The target is elongation factor Tu from Luteimonas, possibly a single domain of it.

Target sequence: MRADIRACVHLRAQSEGGRRSAVFNHYRPNVRFLGTDGEAVATALCALRFDAEGPVEPGSTVAAHLKCEAPVALEDGSAFVLVEGGRDVGGGVVVLPPA

Starting binder, a 94-residue minibinder: SPYTKKDIKKLKKYLKKMEKILEEIKKDPKKYKKNKKKFNKVLNKFYNVIASALGIDPAEMMPHRIRGVDLPDLPEIAEAIIKDAKVVVRKAKQ

Folding the sequences together gives this model.
């Protein structure tokens, strides 16, 4: 409903093809949201704010907030991929508060 | 630490400049566009020191840069960026 989305985010390790450096707050990748069949249903540029004490290293799993520039219809547990220049650098799942 | 003494000095300098610009943003909202541009310029220099020291392509920092996008929450975003920058400086000295 809103563009401010809570999620659990995993950055791929460098050894798995992820970033070579940490991400900072206001990280703005393309976010490819997936349907239940694993197909992309929407892509949006989203600003991430991490629930972390500092920059988040590749290979880490961290809670985050996403604020997307376009509306995205999402459900609890919706999966997504973080994309930089066509490259998959991580992903996550949407975590909606209980109803 | 992959950072030289010169790198750490630059990181500290740019961090202090960012903190000063944030205070100007808070005090004088009428100069929002000018101060956003100043903050972003210093931030890019800060990121370039990181990229150079780590031996990575500066393009890898591009997703963190403040661009021409309208950011109504700029003070909050700048505070979060400065918080991360402080951690970088602290760890660089180790």
């Amino acid at each position: 409903m809103r563009a401010d989305i809570r999620a659990c985010v995993h950055l791929r390790a460098q050894s798995e093809g992820g970033r070579r450096s940490a991400v900072f707050n206001h990280y703005r990748p393309n976010v490819r949201f997936l349907g239940t069949d694993g197909e992309a249903v929407a892509t949006a540029l989203c600003a991430l704010r991490f629930d972390a004490e500092g920059p988040v290293e590749p290979g880490s799993t961290v809670a985050a907030h996403l604020k997307c520039e376009a509306p995205v219809a999402l459900e609890d547990g919706s999966a997504f991929v973080l994309v930089e220049g066509g490259r998959d650098v991580g992903g996550g799942v949407v975590v909606l508060p209980p109803a | 630490s992959p950072y030289t003494k010169k790198d750490i000095k630059k990181l500290k300098k740019y961090l202090k400049k960012m903190e000063k610009i944030l205070e100007e943003i808070k005090k004088d909202p009428k100069k929002y566009k000018k101060n956003k541009k100043k903050f972003n310029k210093v931030l890019n220099k800060f990121y370039n020191v990181i990229a150079s020291a780590l031996g990575i392509d500066p393009a890898e920092m591009m997703p963190h840069r403040i661009r021409g996008v309208d950011l109504p929450d700029l003070p909050e975003i700048a505070e979060a960026i400065i918080k991360d920058a402080k951690v970088v400086v602290r760890k660089a000295k180790q």

Every judgement of binding below rests on a computed interface prediction, and the structures are models too; nothing here has been measured.

## Variant 1: Y47I and V69M

This variant carries two substitutions in the binder, Y47I in helix 2 and V69M in a loop, and it ranks far lower than the starting design, which stays the current lead. In the lead, Y47 lies against the target's F24, a loop residue, while V69 has no lasting contact. After the change, I47 touches nothing steadily, M69 only grazes the target's H26, and the binder's M61 also loses its packing on F24. Isoleucine is greasy but lacks the flat aromatic ring of tyrosine, which may be why F24 loses its partner. Because the two substitutions come together, neither can be blamed alone.

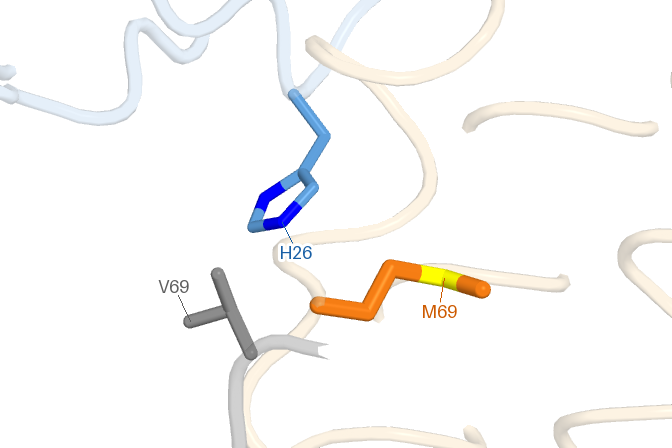
V69M in close-up, with the old side chain gray, the new one orange and the target's H26 blue; the old binder is laid onto the new pose. Here and below, any dashes link polar atoms that lie close in one sampled model; the text counts only contacts that most of the models share.

## Variant 2: Y47K and E60A

Here Y47K in helix 2 is paired with E60A in helix 3. The pair is predicted to be strongly deleterious, and the starting design remains the lead. Y47 packs on the target's F24. E60 does more: its backbone hydrogen-bonds to R19, and its side chain packs on R20, forms a salt bridge with it and hydrogen-bonds to S21. The model offers no dependable placement for either new residue. Alanine has no charge to offer R20, and lysine swaps an aromatic ring for a charged chain beside F24; either loss could contribute, and this variant cannot separate them.

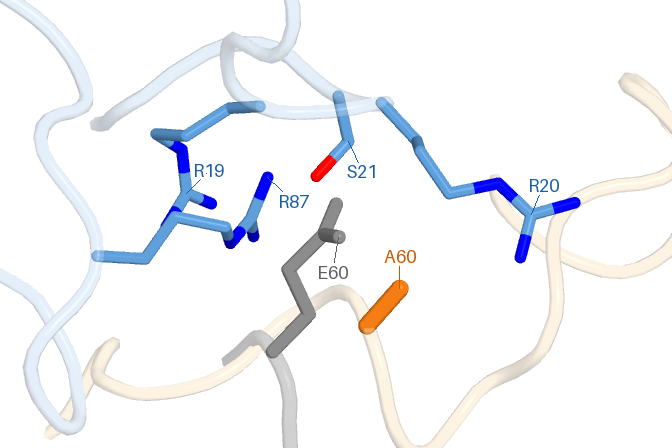
E60A in close-up, with the target's R19, R20, S21 and R87.

## Variant 3: E60A and D73H

E60A returns, now with D73H in a loop. This variant also ranks far lower, so the current lead is unchanged. D73 makes only slight contact with the target's K67, a strand residue, whereas E60 holds the cluster at R19, R20 and S21. Neither A60 nor H73 is placed reliably. The loss of the acid facing R20 is a plausible cause, since E60A has now appeared in two strongly deleterious pairs with different partners, but D73H could still share the blame.

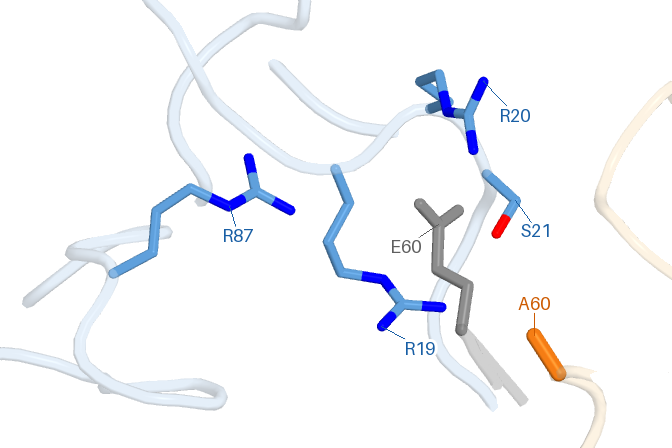
E60A laid onto the earlier design's pose, with the target's R19, R20, S21 and R87.

## Variant 4: E60Q

E60Q is a single substitution in helix 3, and it is expected to hurt badly; the lead does not change. Glutamine has nearly the size and shape of glutamate and is still polar, but it carries no negative charge. The original E60 pairs that charge with the target's R20 and also hydrogen-bonds to S21. With Q60 the modelled complex has no trustworthy arrangement at this spot. As nothing else changes, the result points to the charge itself as what matters next to these arginines.

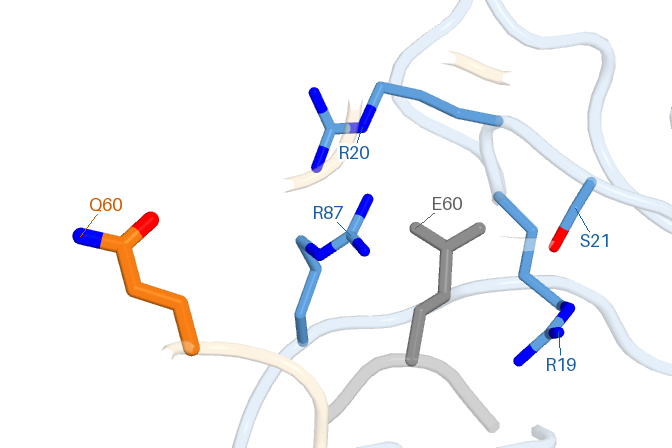
E60Q laid onto the earlier design's pose, with the target's R19, R20, S21 and R87.

## Variant 5: E60P and P63Y

Two helix 3 positions change together, E60P and P63Y. The modelled interface deteriorates sharply, and the starting design is kept. Besides the E60 contacts already described, P63 packs on the target's Y27 and shares a backbone-to-backbone hydrogen bond with R28. Neither P60 nor Y63 settles into a position worth interpreting. Proline, like the other replacements at 60, cannot supply the negative charge. What tyrosine does at 63 stays hidden behind that loss.

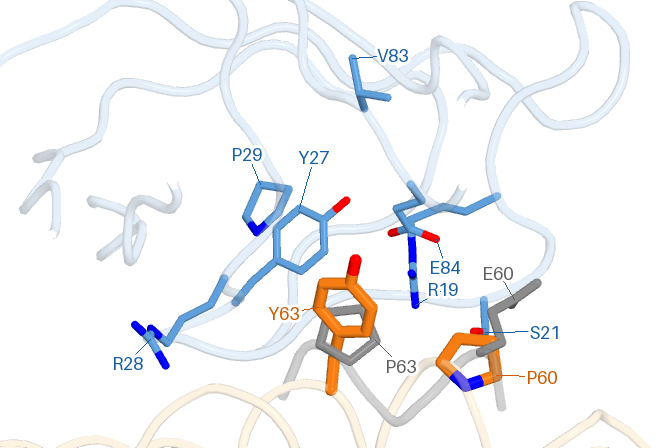
E60P and P63Y in close-up, with the target's R19, S21, Y27, R28, P29, V83 and E84.

## Variant 6: Y47F and R65N

Y47F in helix 2 is combined with R65N in a loop. The variant is predicted to be beneficial and becomes the current lead, so F47 and N65 are carried forward. F47 still packs on the target's F24, and the neighbouring F46 now does so as well, although M61 gives up its contact there. R65 had no steady partner; N65 lightly touches H26 and R28. Phenylalanine keeps the aromatic ring and drops only the hydroxyl, which suits a greasy partner like F24. The share owed to R65N is unknown.

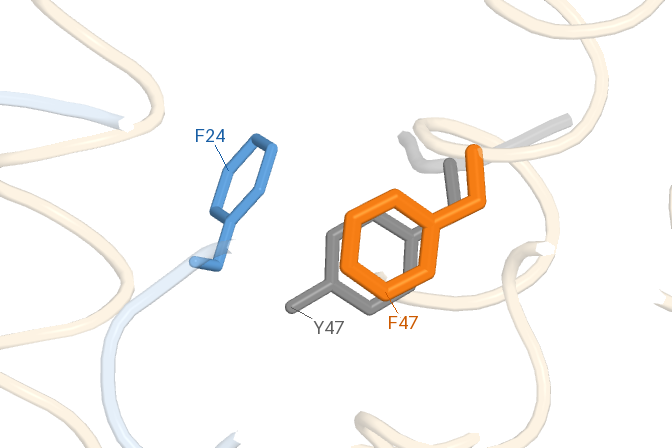
Y47F in close-up, with the target's F24.

## Variant 7: K83N and A85K

Both substitutions, K83N and A85K, sit in helix 4. Together they rank far below the current lead, which is retained. K83 forms a salt bridge with the target's E53, and the small A85 lightly touches F24. Neither new residue has a reliable position in the model. Asparagine cannot replace the positive charge facing E53, and lysine puts a long chain where a small one sat near F24. Which change matters more is not resolved.

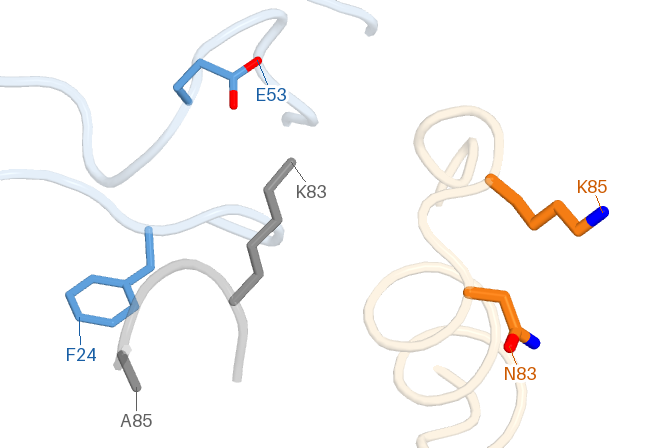
K83N and A85K laid onto the earlier design's pose, with the target's F24 and E53.

## Variant 8: V69L and A85K

A85K appears again, this time with V69L in the loop. The pair is expected to hurt severely, and the lead stands. In the current lead, V69 packs on the target's H26, and A85 brushes F24. No dependable contacts can be read for L69 or K85. Valine to leucine is a modest change in a greasy side chain, so the bulkier, charged lysine is the more likely source of trouble, though the pairing leaves that unproven.

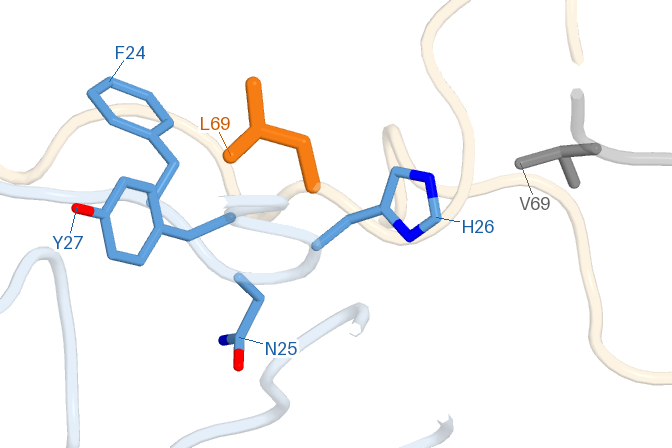
V69L laid onto the earlier design's pose, with the target's F24, N25, H26 and Y27.

## Variant 9: L54I

L54I is a lone substitution in helix 2. It is predicted to be neutral, and the current lead is kept. L54 lightly touches the target's R20 and S21, and I54 does the same. Elsewhere in the model E60 gains a salt bridge with R20 and M61 regains packing on F24, yet these gains bring no clear predicted benefit. Leucine and isoleucine are similar in size and greasiness, which fits so small an effect at the edge of the contact.

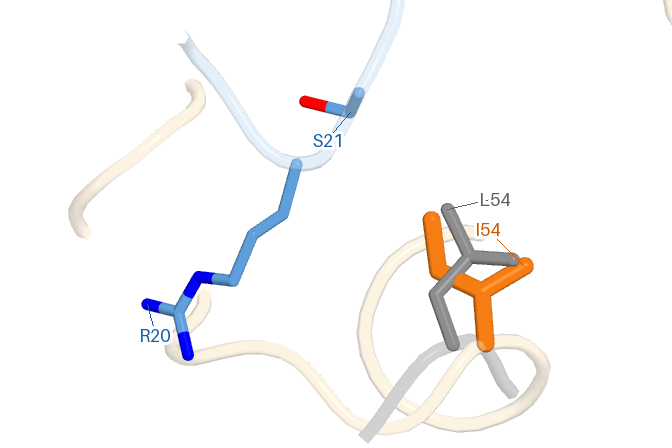
L54I in close-up, with the target's R20 and S21.

## Variant 10: N65E and D84N

N65E in the loop joins D84N in helix 4. This variant ranks far lower, leaving the lead as it was. N65 makes only light contact with the target's H26 and R28. D84 is much busier: it packs on F24, G54 and P55 and hydrogen-bonds to both the backbone and the side chain of N25. After the changes neither position can be read with confidence. Asparagine is close in size to aspartate but uncharged, so the lost charge may matter here; N65E remains a possible contributor.

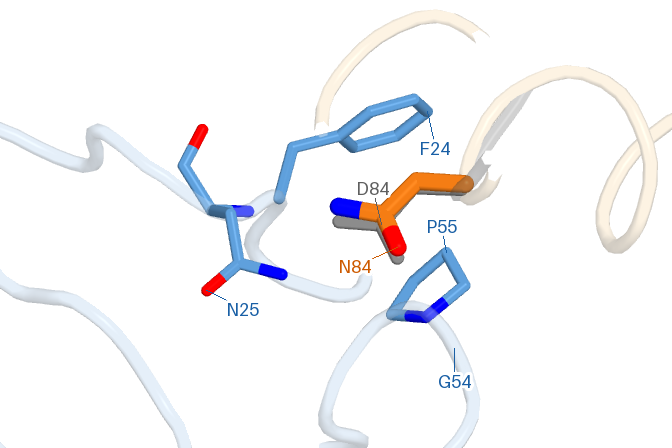
D84N laid onto the earlier design's pose, with the target's F24, N25, G54 and P55.

## Variant 11: E60K and M61G

Neighbouring residues in helix 3 change here, E60K and M61G. The prediction is heavily deleterious, and the lead is not replaced. In the current lead E60 forms its salt bridge with the target's R19, packs on R19 and R20, and hydrogen-bonds around R20 and S21, while M61 only skims R19 and S21. The model gives no solid placement for K60 or G61. Lysine reverses the charge and would set positive against positive beside the arginines, a likely source of repulsion, although M61G is not tested separately.

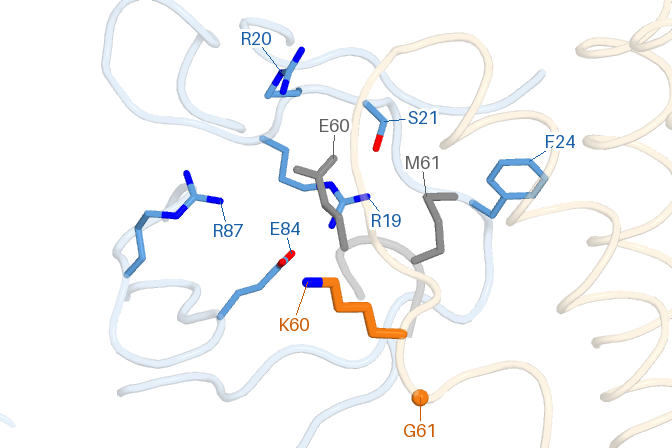
E60K and M61G laid onto the earlier design's pose, with the target's R19, R20, S21, F24, E84 and R87.

## Variant 12: E60G and A80T

E60G in helix 3 is tested with A80T in helix 4, and the modelled interface worsens by a wide margin. The lead is unchanged. This time the new contacts can be read. G60 keeps its backbone hydrogen bond to the target's R19 but loses everything the glutamate side chain supplied: the salt bridge, the packing and the bonds at R20 and S21. T80 still packs on N25, as A80 did. The losses therefore gather at 60, which suggests that the backbone bond alone is not enough there, though A80T is not cleared.

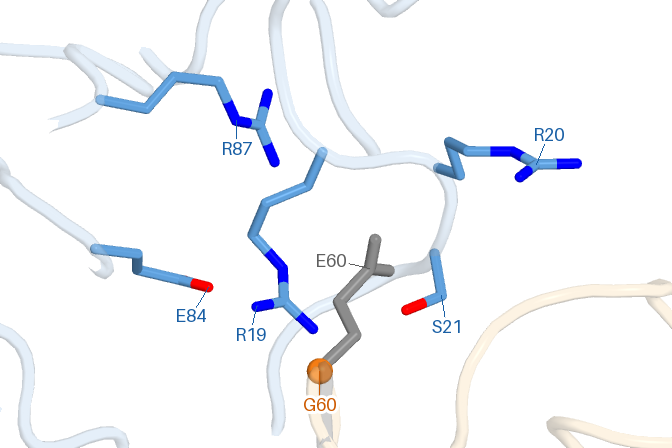
E60G in close-up, with the target's R19, R20, S21, E84 and R87.

## Variant 13: H64A

H64A, alone in helix 3, is predicted to be strongly deleterious, and the lead holds. H64 packs on the target's V23, F24 and Y27, and its side chain hydrogen-bonds to the backbone of F24. A64 keeps only faint contact with F24, N25 and H26. Some of E60's contacts with R19, R20 and S21 disappear too, while N65 gains a backbone hydrogen bond to H26 and D73 a salt bridge with K67. Those gains do not make up the difference. Alanine is probably too small, and lacks the polar group, to do histidine's work.

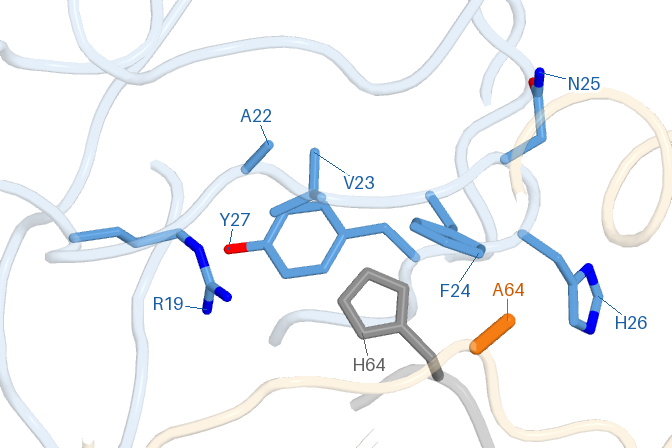
H64A in close-up, with the target's R19, A22, V23, F24, N25, H26 and Y27.

## Variant 14: R67K and G68E

Two adjacent loop residues change, R67K and G68E. The variant ranks higher and becomes the current lead, so K67 and E68 are carried forward. Neither original residue has a steady contact. K67 still has none, but E68 packs on the target's R28. A negative side chain beside a positive one is a natural match, which makes E68 the likelier contributor, yet the two substitutions are not tested apart.

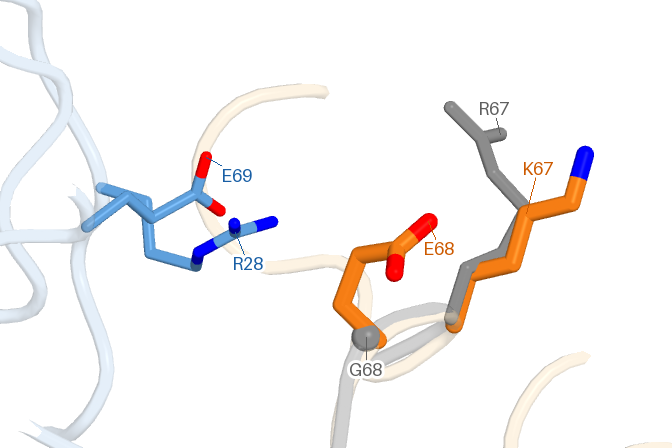
R67K and G68E in close-up, with the target's R28 and E69.

## Variant 15: I56V

With I56V, a single loop substitution, the prediction barely moves: it is neutral, and the current lead stays. I56 packs on the target's R20, and V56 does likewise. Valine is slightly smaller but just as greasy, so the contact seems to tolerate the trim.

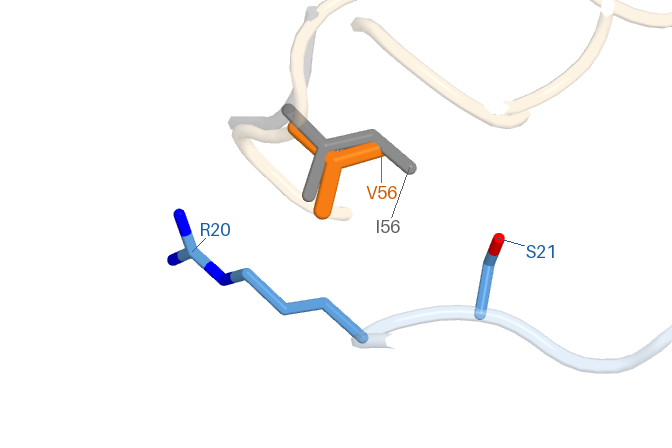
I56V in close-up, with the target's R20 and S21.

## Variant 16: V69T and A85M

V69T in the loop and A85M in helix 4 are made together, and the result ranks far lower; the lead is kept. V69 packs on the target's H26, and A85 lightly touches F24. Neither T69 nor M85 has a dependable place in the model. Methionine is uncharged, so if position 85 is responsible, size is a better explanation than charge: lysine and methionine are both much larger than alanine. Threonine's added polarity at 69 is not ruled out.

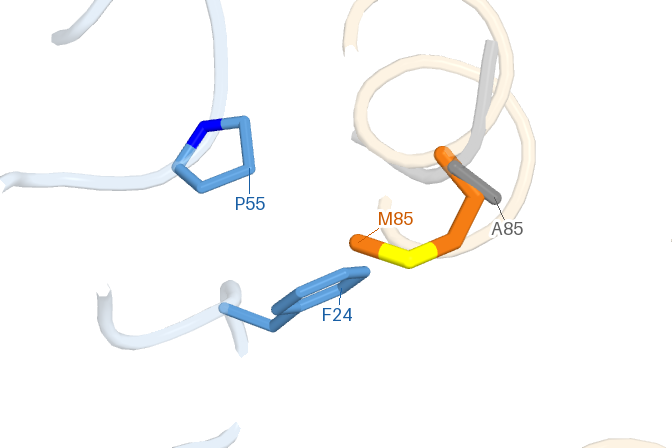
A85M laid onto the earlier design's pose, with the target's F24 and P55.

## Variant 17: P63L

P63L stands alone in helix 3 and is expected to hurt, plainly but less drastically than many other changes. The lead remains. P63 packs on the target's Y27 and shares a backbone-to-backbone hydrogen bond with R28. L63 keeps both and adds packing on E84. On contacts alone it should do no worse, so they do not explain the drop.

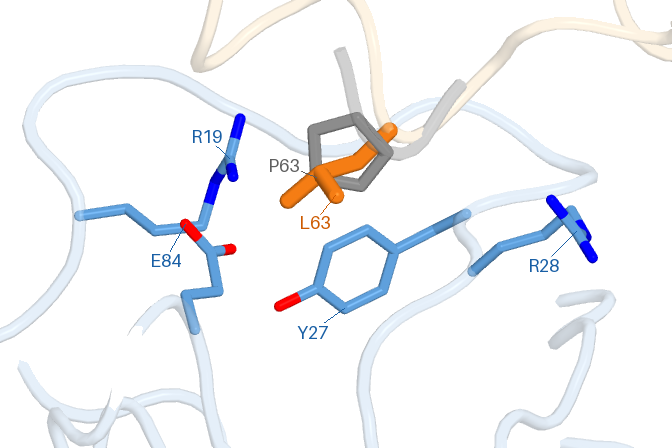
P63L in close-up, with the target's R19, Y27, R28 and E84.

## Variant 18: E68I and D84K

E68I in the loop is paired with D84K in helix 4. The variant falls far below the current lead, which is retained. E68 packs on the target's R28, and D84 holds N25 through hydrogen bonds while packing on F24, G54 and P55. No trustworthy contacts remain to read for I68 or K84. Both substitutions remove a negative charge, and lysine reverses it, so either could plausibly do harm.

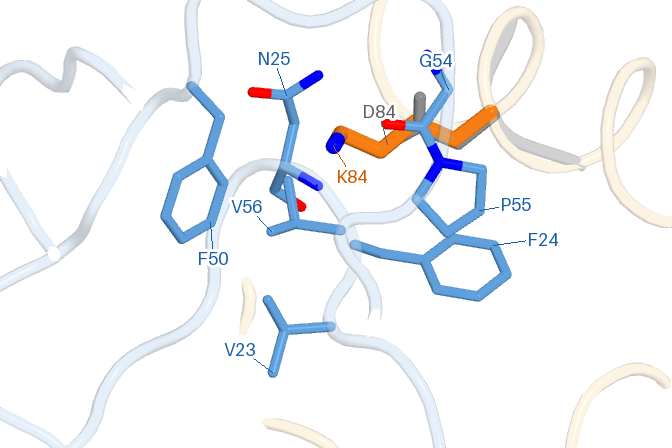
D84K laid onto the earlier design's pose, with the target's V23, F24, N25, F50, G54, P55 and V56.

## Variant 19: M62R

M62R is a single substitution in helix 3. It is predicted to be beneficial and becomes the current lead, with R62 carried forward. Neither M62 nor R62 has a steady contact with the target. The changes appear in the nearby loop: K67 now packs on the target's R28, despite the like charges, and forms a salt bridge with E69, while E68 loses R28 and V69 loses H26. The contacts give no direct reason for the gain.

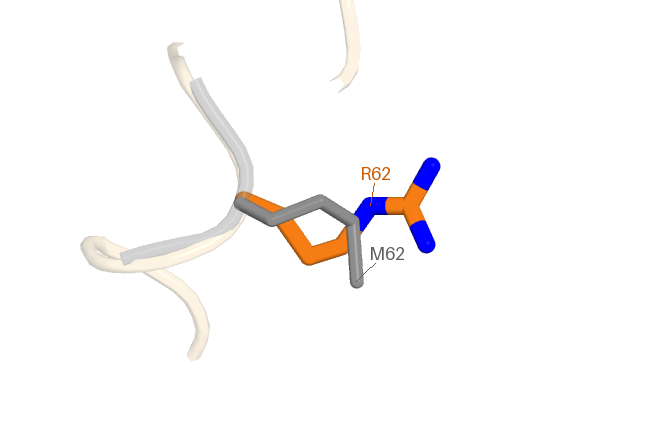
M62R in close-up, with no target residue close enough to be drawn.

## What this target wants from a binder

The best design overall is the one with M62R, which also carries Y47F, R65N, R67K and G68E. It is predicted to rank far above the starting design.

Final binder sequence: SPYTKKDIKKLKKYLKKMEKILEEIKKDPKKYKKNKKKFNKVLNKFFNVIASALGIDPAEMRPHNIKEVDLPDLPEIAEAIIKDAKVVVRKAKQ

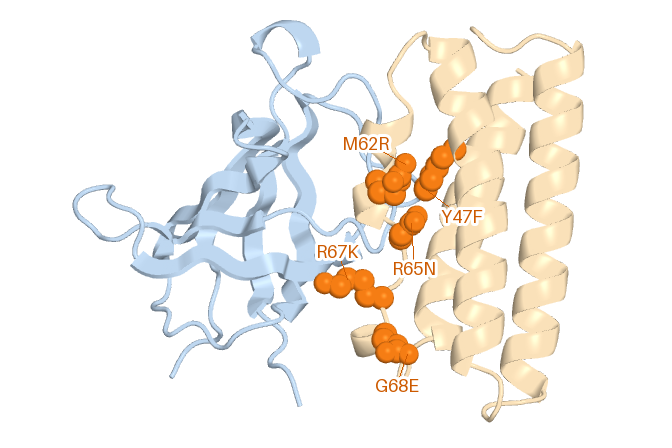
The whole final complex, with the target pale blue, the binder pale orange and the side chains that differ from the start shown as orange spheres.

The predictions favor glutamate at 60 most clearly. It faces the target's R19, R20 and S21, and every replacement tried ranks far lower, including glutamine on its own. Keep the negative charge there. Histidine at 64 also looks essential: it packs around F24 and bonds to that residue's backbone, and alanine alone costs a great deal.

F24 is the greasy centre of the site. An aromatic residue at 47 suits it, with phenylalanine favored over tyrosine in a paired test, while isoleucine and lysine appear only in poor pairs. Position 85, close by, seems to want a small side chain, since lysine and methionine both accompany large losses, though never alone. Aspartate at 84, bonded to N25, is best kept, with the same caution. Proline at 63 is preferred to leucine for reasons the contacts do not show.

The edges are more forgiving. Isoleucine at 54 and valine at 56 are predicted to be neutral. The loop from 65 to 68 has room for improvement near R28 and E69, where charged side chains can find partners, but its gains come from paired substitutions. At 69, every change tried sits in a poor pair, so valine is the cautious choice. Arginine at 62 shows that a residue without target contacts can still help the prediction. Above all, avoid removing the acid at 60, shrinking the histidine at 64, or crowding the helix 4 surface beside F24.